# Tuning a nanobody against a RelE/ParE family toxin

A single tyrosine is the only aromatic residue in one patch of strands and helices on a type II toxin-antitoxin system RelE/ParE family toxin from Pseudomonadota. That patch was the target site for a nanobody (VHH).

Target sequence: MRIVRTTLFERSLRKLGASAADLEKLEADIAANPDAGDVIQGLRGARKARFSMAGRGKSGGGRAIYVLVVKKDVAYLLLAYSKKDQADLSPAQRKLLVEIVKELTDG

Starting nanobody: QVQLQESGGGLVQAGGSLRLSCAASGNLLLLFPTGWYRQAPGKEREFVAAIDADGNTKYADSVKGRFTISRDNAKNTVYLQMNSLKPEDTAVYYCASANRVYWGQGTQVTVSS

Computed backbone of the complex, before any changes:
Amino acid sequence: MRIVRTTLFERSLRKLGASAADLEKLEADIAANPDAGDVIQGLRGARKARFSMAGRGKSGGGRAIYVLVVKKDVAYLLLAYSKKDQADLSPAQRKLLVEIVKELTDG
Amino acid sequence: QVQLQESGGGLVQAGGSLRLSCAASGNLLLLFPTGWYRQAPGKEREFVAAIDADGNTKYADSVKGRFTISRDNAKNTVYLQMNSLKPEDTAVYYCASANRVYWGQGTQVTVSS
């Protein structure tokens, strides 16, 4: 299983303050179970699942959500967000993610 | 369907210049870093240069100062400007994206002495 990060995902992780060690652990967990989490309705097979990050300061490790899609033995990491920042994907994010998944999975 | 199409290869004398183009389908260049690899006869494919969506670049030591990678988002195209070409730059040049998940067909560059 190859894991490929989109530019959007990389920007999300920087915004969340994830460390290199956080990313390494996340990718190992995804490689071990790429079907984890829930299918997101309307996003053409994309899934979301929880992951933990090392804390940013004294709040203890943060919990975040990652969004991915799997196609042809490649896991595409599309976006990450914190539930502190939003309860779920925004309508704008959903629209963007649909277009990204369509490009990755369609001809 | 994701596609990458190289162009601009050819025969050039040592010291000369060529510009390679990699046209990408869809929004591929906005989604992933894209770059160039090359393979000379009898050798393994090697990294040459890459550019990400933010414009950050990376180069192999062997081409630093001679090659420049750039991008044109409006044309969804990545360019490799190759200056001060040497016979050892002779190779098939491949465009690749998304951590080498997507590849073009390659374009031949031949540098004569």
């Amino acid at each position: 299983m190859r894991i490929v990060r989109t530019t959007l995902f990389e920007r999300s992780l920087r915004k969340l303050g994830a460390s290199a060690a956080d990313l390494e652990k996340l990718e190992a967990d995804i490689a071990a179970n790429p079907d984890a989490g829930d299918v997101i309705q309307g996003l053409r097979g994309a899934r979301k699942a929880r992951f933990s990050m090392a804390g940013r300061g004294k709040s203890g490790g943060g919990r975040a959500i990652y969004v991915l899609v799997v196609k042809k033995d490649v896991a595409y990491l599309l976006l990450a967000y914190s539930k502190k920042d939003q309860a779920d994907l925004s309508p704008a994010q959903r629209k963007l993610l649909v277009e990204i998944v369509k490009e990755l999975t369609d001809g | 369907q994701v596609q990458l199409q190289e162009s601009g290869g050819g025969l050039v004398q040592a010291g000369g210049s060529l510009r390679l183009s990699c046209a990408a389908s869809g929004n591929l260049l906005l989604l992933f870093p894209t770059g160039w690899y090359r393979q000379a006869p009898g050798k393994e494919r090697e990294f040459v240069a890459a550019i990400d969506a933010d414009g950050n670049t990376k180069y192999a030591d062997s081409v630093k100062g001679r090659f420049t990678i750039s991008r044109d988002n409006a044309k969804n195209t990545v360019y490799l400007q190759m200056n001060s070409l040497k016979p050892e730059d002779t190779a098939v040049y491949y465009c690749a994206s998304a951590n080498r998940v997507y590849w073009g067909q390659g374009t031949q560059v031949t540098v004569s002495s």

Each round mutated the baseline, meaning the best design so far. All structures and changes in binding came from prediction, with nothing measured. Residues are numbered sequentially along each chain, without an antibody numbering scheme.

## Round 1: F32Y

F32Y, in CDR1, was predicted to weaken binding sharply. The nanobody's F32 had nestled among target residues V4, R5, T6, Y76 and L104, and the mutant could not be placed reliably. Tyrosine adds only a hydroxyl, so this largely nonpolar pocket probably lacked either room or a hydrogen-bond partner for it.

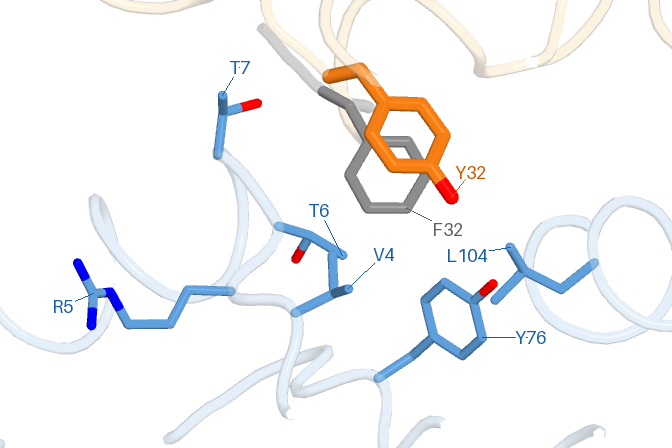
F32Y among target V4, R5, T6, T7, Y76 and L104, with the old side chain gray, the new one orange and target residues blue. Here and below, any dashes link polar atoms that lie close in one sampled model; the description keeps to bonds found in a majority of the models.

## Round 2: R100Q

R100Q, in CDR3, left the ranking essentially unchanged and was not kept. Arginine and glutamine both hydrogen-bonded to target R2 through their backbone, which may explain why the side chain mattered so little.

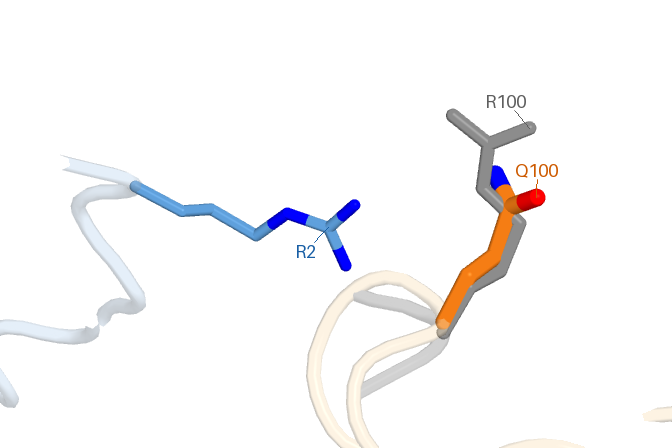
R100Q beside target R2.

## Round 3: G26N+F32L+A53I+D54G

G26N+F32L+A53I+D54G ranked far lower than the baseline, and its binding mode was uncertain. In the nanobody's CDR1, G26 had grazed target E103 and F32 had occupied its pocket. In CDR2, A53 had rested on target T7, while D54 formed salt bridges with target R11 and R14. Losing the ring or the negative charge could each be costly, but the effects could not be separated.

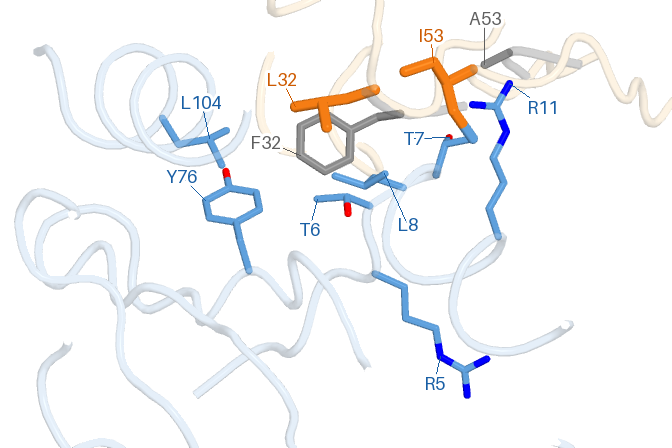
F32L and A53I with target R5, T6, T7, L8, R11, Y76 and L104.

## Round 4: N27T

N27T, in CDR1, underperformed in silico. The asparagine had used both backbone and side chain to hydrogen-bond with target E103, and the threonine version found no dependable placement. Threonine is also polar, but its shorter, branched shape may have suited this spot less well.

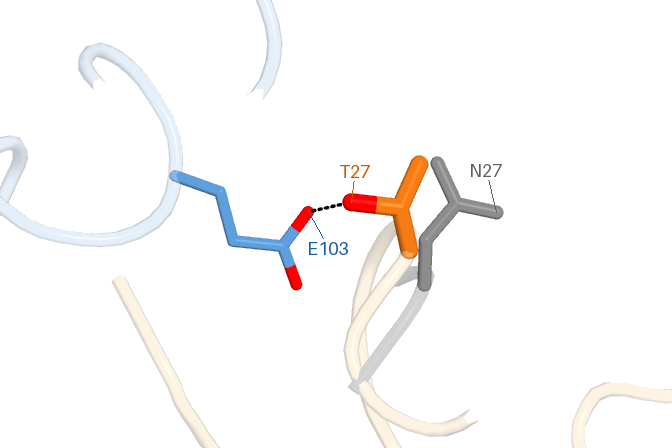
N27T next to target E103.

## Round 5: N56S+A98G+N99S+V101K

N56S+A98G+N99S+V101K brought a large predicted loss, with no trustworthy model of the complex. The nanobody's N56, in CDR2, had made no lasting contact. In CDR3, A98 had brushed target V4, N99 had skimmed target R2, I3 and V4, and V101 had leaned on target R2 and V74. A lysine next to an arginine and a valine is a plausible culprit, though it was never tested alone.

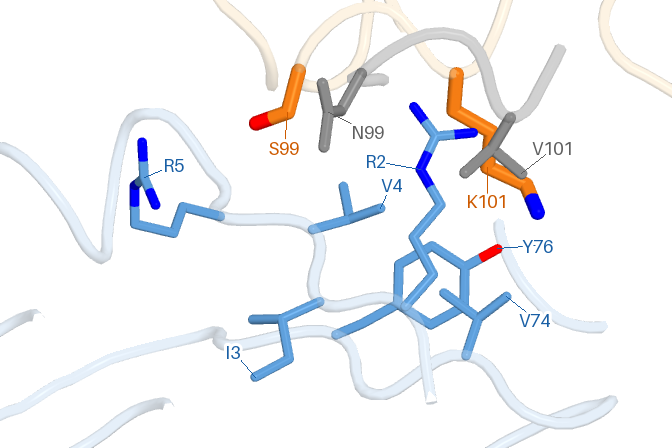
V101K and N99S with target R2, I3, V4, R5, V74 and Y76.

## Round 6: P33S+N99D+R100Q+V101L

P33S+N99D+R100Q+V101L ranked higher and became the baseline. In CDR3, L101 kept valine's contacts with target R2 and V74 and also reached V4 and Y76. The nanobody's D99 made a backbone hydrogen bond to target R2, while Q100 gave up that bond and only grazed R2. In CDR1, S33 lightly touched target T7, where proline had made no steady contact.

Elsewhere, the nanobody's Q1 lost its packing against target G107, and its L31 lost a hydrogen bond to target T7. Leucine's fuller coverage of the nonpolar surface may have outweighed this, but no single mutation could take the credit.

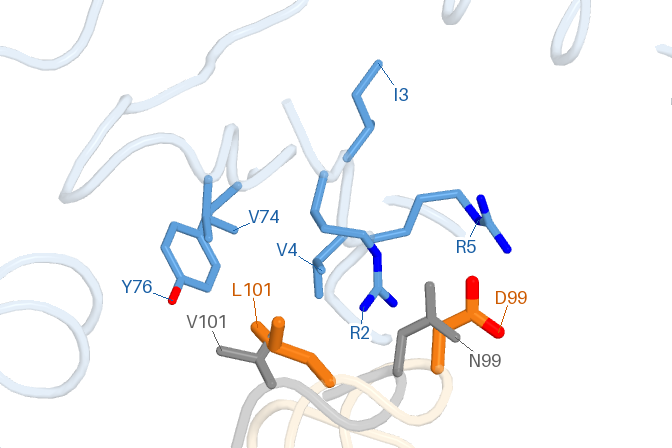
V101L and N99D with target R2, I3, V4, R5, V74 and Y76.

## Round 7: A53L

A53L, in CDR2, was predicted to weaken binding. Leucine extended alanine's contact with target T7 to R11, and the nanobody's N27 gained contacts with target I100 and E103. However, its F32 slipped away from target R5 and T6, and its L101 from target V74. The extra bulk may have nudged the nanobody out of more valuable packing.

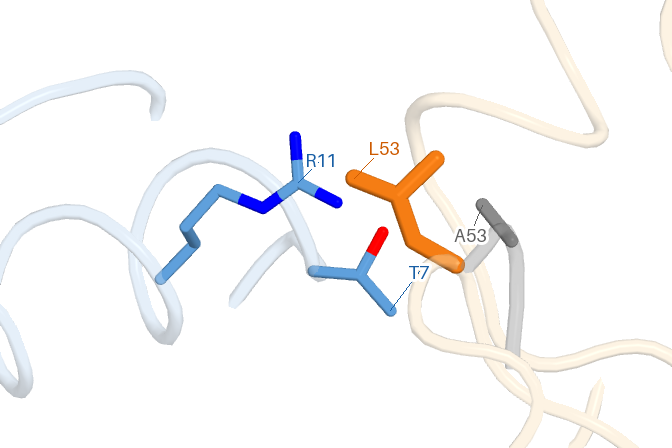
A53L against target T7 and R11.

## Round 8: G26S+F32L+D52Y+Y102L

With G26S+F32L+D52Y+Y102L, the design ranked far lower and could not be positioned with confidence. The nanobody's G26 and D52 had only skirted target E103 and T7, respectively, whereas F32 had filled its pocket and Y102, in CDR3, had hydrogen-bonded to target Y76. Leucine can replace neither the flat ring nor the hydroxyl. F32L had now featured in two large predicted losses, though always alongside other mutations.

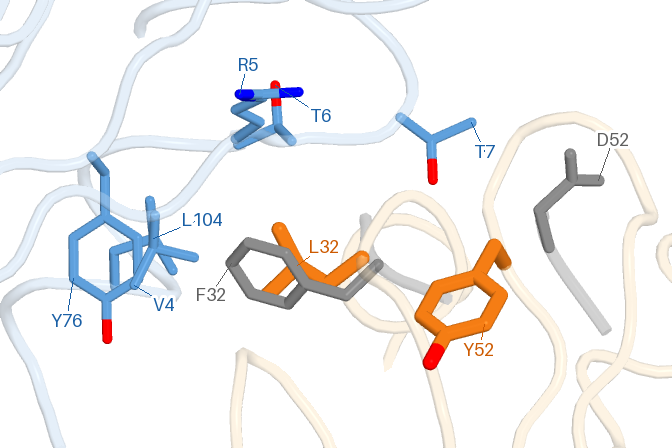
F32L and D52Y with target V4, R5, T6, T7, Y76 and L104.

## Round 9: L101N

L101N, in CDR3, underperformed badly in silico. Leucine had lain across target R2, V4, V74 and Y76, and without it no convincing arrangement emerged. Asparagine is similar in size but polar, which suggests that this patch rewarded hydrophobicity. That reading also fits the loss that accompanied lysine here in round 5.

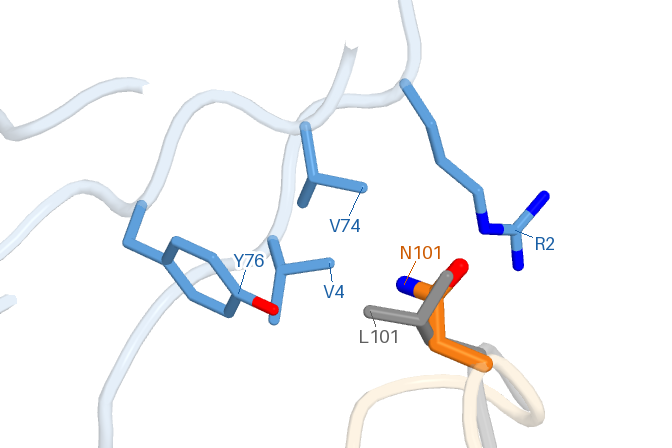
L101N facing target R2, V4, V74 and Y76.

## Round 10: G26D+L31V+S33L+A53S

G26D+L31V+S33L+A53S gave a large predicted loss and left the complex unresolved. The nanobody's L31, in CDR1, had shared a backbone-to-backbone hydrogen bond with target T7 and pressed against I100, E103 and L104 on a target helix. Its G26 had glanced off target E103, while S33 had brushed target T7 and A53 had rested on it. Valine may have been too short for the helix, or aspartate may have repelled E103, but neither was isolated.

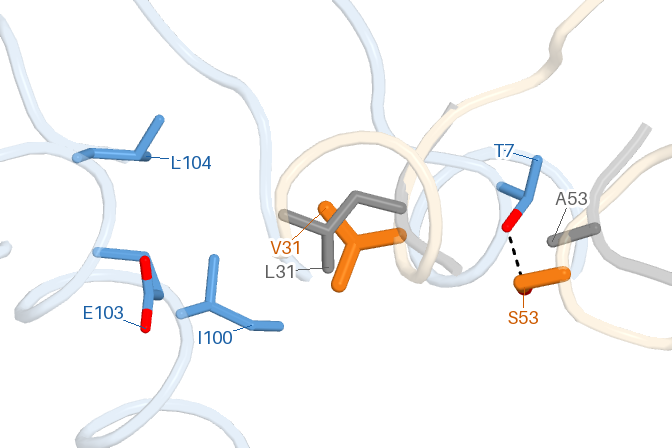
L31V and A53S with target T7, I100, E103 and L104.

## Round 11: L31Y

L31Y outperformed the baseline in silico and was carried forward. Tyrosine preserved the backbone bond to target T7 and the packing against target I100 and E103, though not L104. Meanwhile, CDR2 closed in on target T7: the nanobody's D52 and D54 now lay against it, and A53 added a backbone hydrogen bond. The broad ring may have settled on the helix in a way that seated the neighboring loop better.

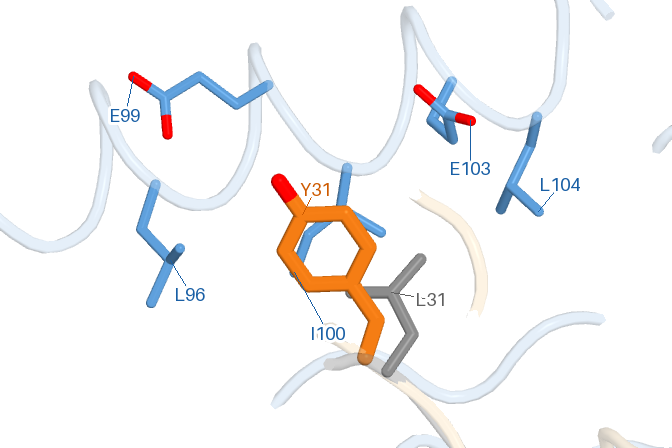
L31Y with target L96, E99, I100, E103 and L104.

## Round 12: N27H

N27H ranked lower than the baseline. Histidine retained asparagine's backbone bond and packing with target E103, and even added a hydrogen bond. Yet the contacts that CDR2 had just gained with target T7 disappeared. Together with round 4, this suggests that asparagine's particular shape helped position the nanobody.

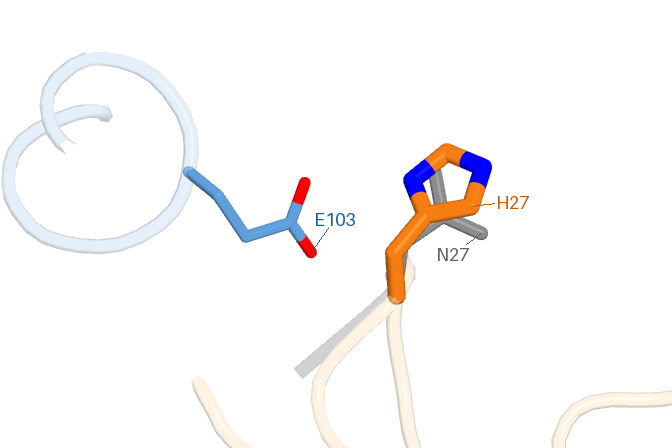
N27H beside target E103.

## Round 13: G26R

G26R, in CDR1, was predicted to strengthen binding greatly, and it joined the baseline. Where glycine had scarcely reached target E103, the long, positively charged arginine formed a salt bridge with it. That pairing apparently outweighed the loss of the nanobody's N27 backbone bond to target E103 and its Y102 hydrogen bond to target Y76. The asparagine, serine and aspartate tried here in earlier combinations offered no positive charge.

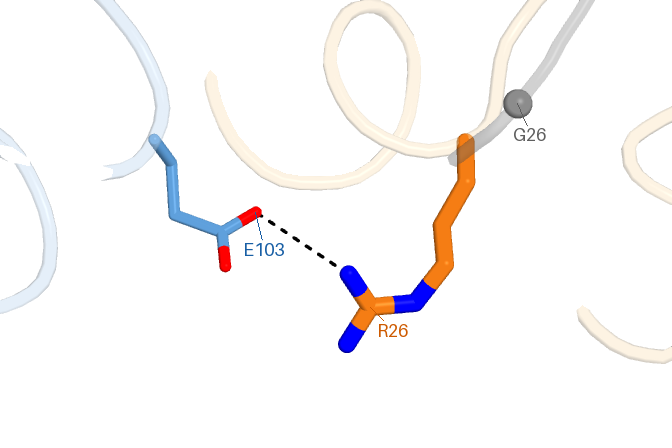
G26R near target E103, with the old nanobody laid onto the new pose.

## Round 14: D99K

D99K, in CDR3, produced a large predicted loss. In the current baseline, the nanobody's D99 formed a salt bridge with target R5, hydrogen-bonded to the R5 backbone, touched target V4 and made a backbone bond to target R2, despite lying near the target's negative E10.

Of these, lysine kept only the R2 bond, and it put a positive charge beside R5. A new salt bridge to target E27 and the return of the nanobody's Y102 bond to target Y76 apparently could not compensate.

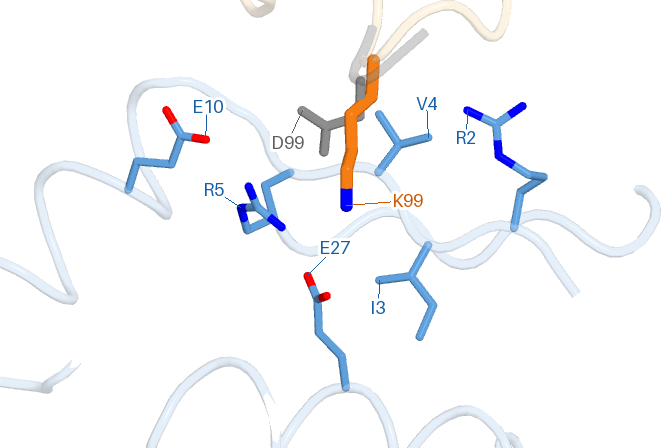
D99K with target R2, I3, V4, R5, E10 and E27.

## Round 15: D99R

D99R ranked far below the baseline. Arginine also brought a like charge close to target R5, and it kept none of aspartate's favorable contacts. Elsewhere, the nanobody's N27 and Y102 recovered their hydrogen bonds, and its L101 traded target R2 for Y76. Similar results from two positive residues pointed to charge as the likely problem.

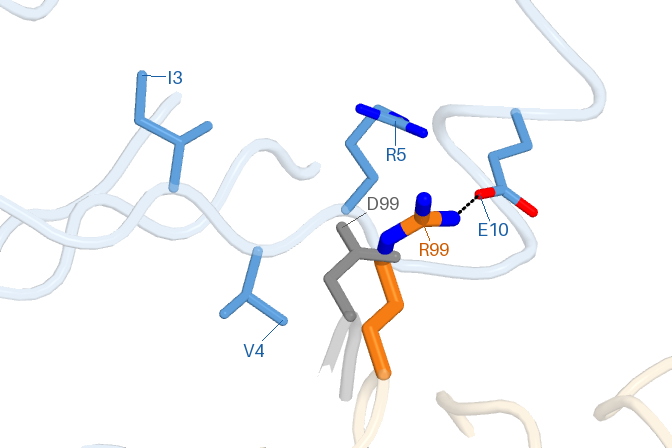
D99R with target I3, V4, R5 and E10.

## Round 16: D99E

D99E underperformed in silico, though less severely than the charge reversals. Glutamate preserved the salt bridge to target R5 and the hydrogen bonds to target R2 and R5, and it remained near target E10. Its packing moved from target V4 to R5. Such similar contacts do not fully explain the loss, but the longer side chain may have fitted less comfortably.

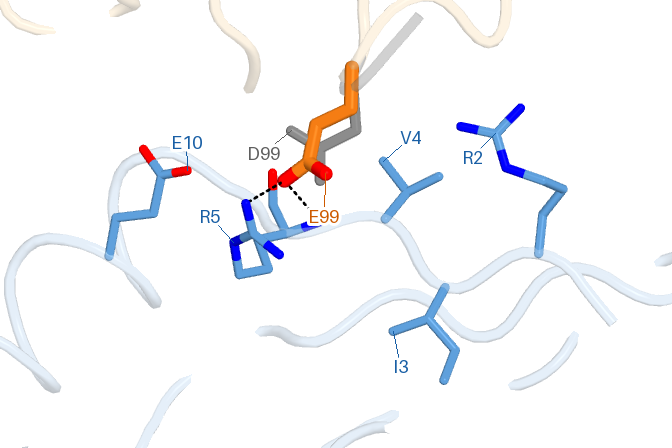
D99E with target R2, I3, V4, R5 and E10.

## What this target wants

The best design emerged in round 13. It carried G26R+L31Y+P33S+N99D+R100Q+V101L, ranked far higher than the starting nanobody and had a confidently predicted interface.

Final nanobody: QVQLQESGGGLVQAGGSLRLSCAASRNLLLYFSTGWYRQAPGKEREFVAAIDADGNTKYADSVKGRFTISRDNAKNTVYLQMNSLKPEDTAVYYCASADQLYWGQGTQVTVSS

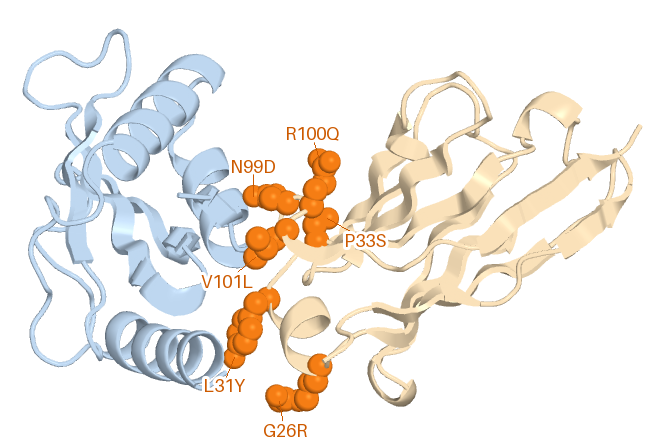
The whole final complex, with the target pale blue, the nanobody pale orange and side chains that differ from the start as orange spheres.

The predictions favor a hydrophobic center. The nanobody's F32 sits in the pocket lined by target V4, Y76 and L104, its L101 covers target R2, V4 and V74, and its Y31 lies on target I100 and E103 while bonding to the backbone of target T7.

Around that center, they favor complementary charges: arginine at nanobody position 26 for target E103, and aspartate, ahead of glutamate, at 99 for target R5. The nanobody's D54 also pairs with target R11, and its Y102 ends up hydrogen-bonded to target K72, although neither was mutated alone. Asparagine is preferred at 27 and a small alanine at 53, while 100 accepts arginine or glutamine.

The predictions argue against a hydroxyl on the ring at nanobody position 32, a polar side chain at 101 and a positive charge at 99. They also discourage extra bulk at 27 or 53, where new local contacts came with losses elsewhere in the interface.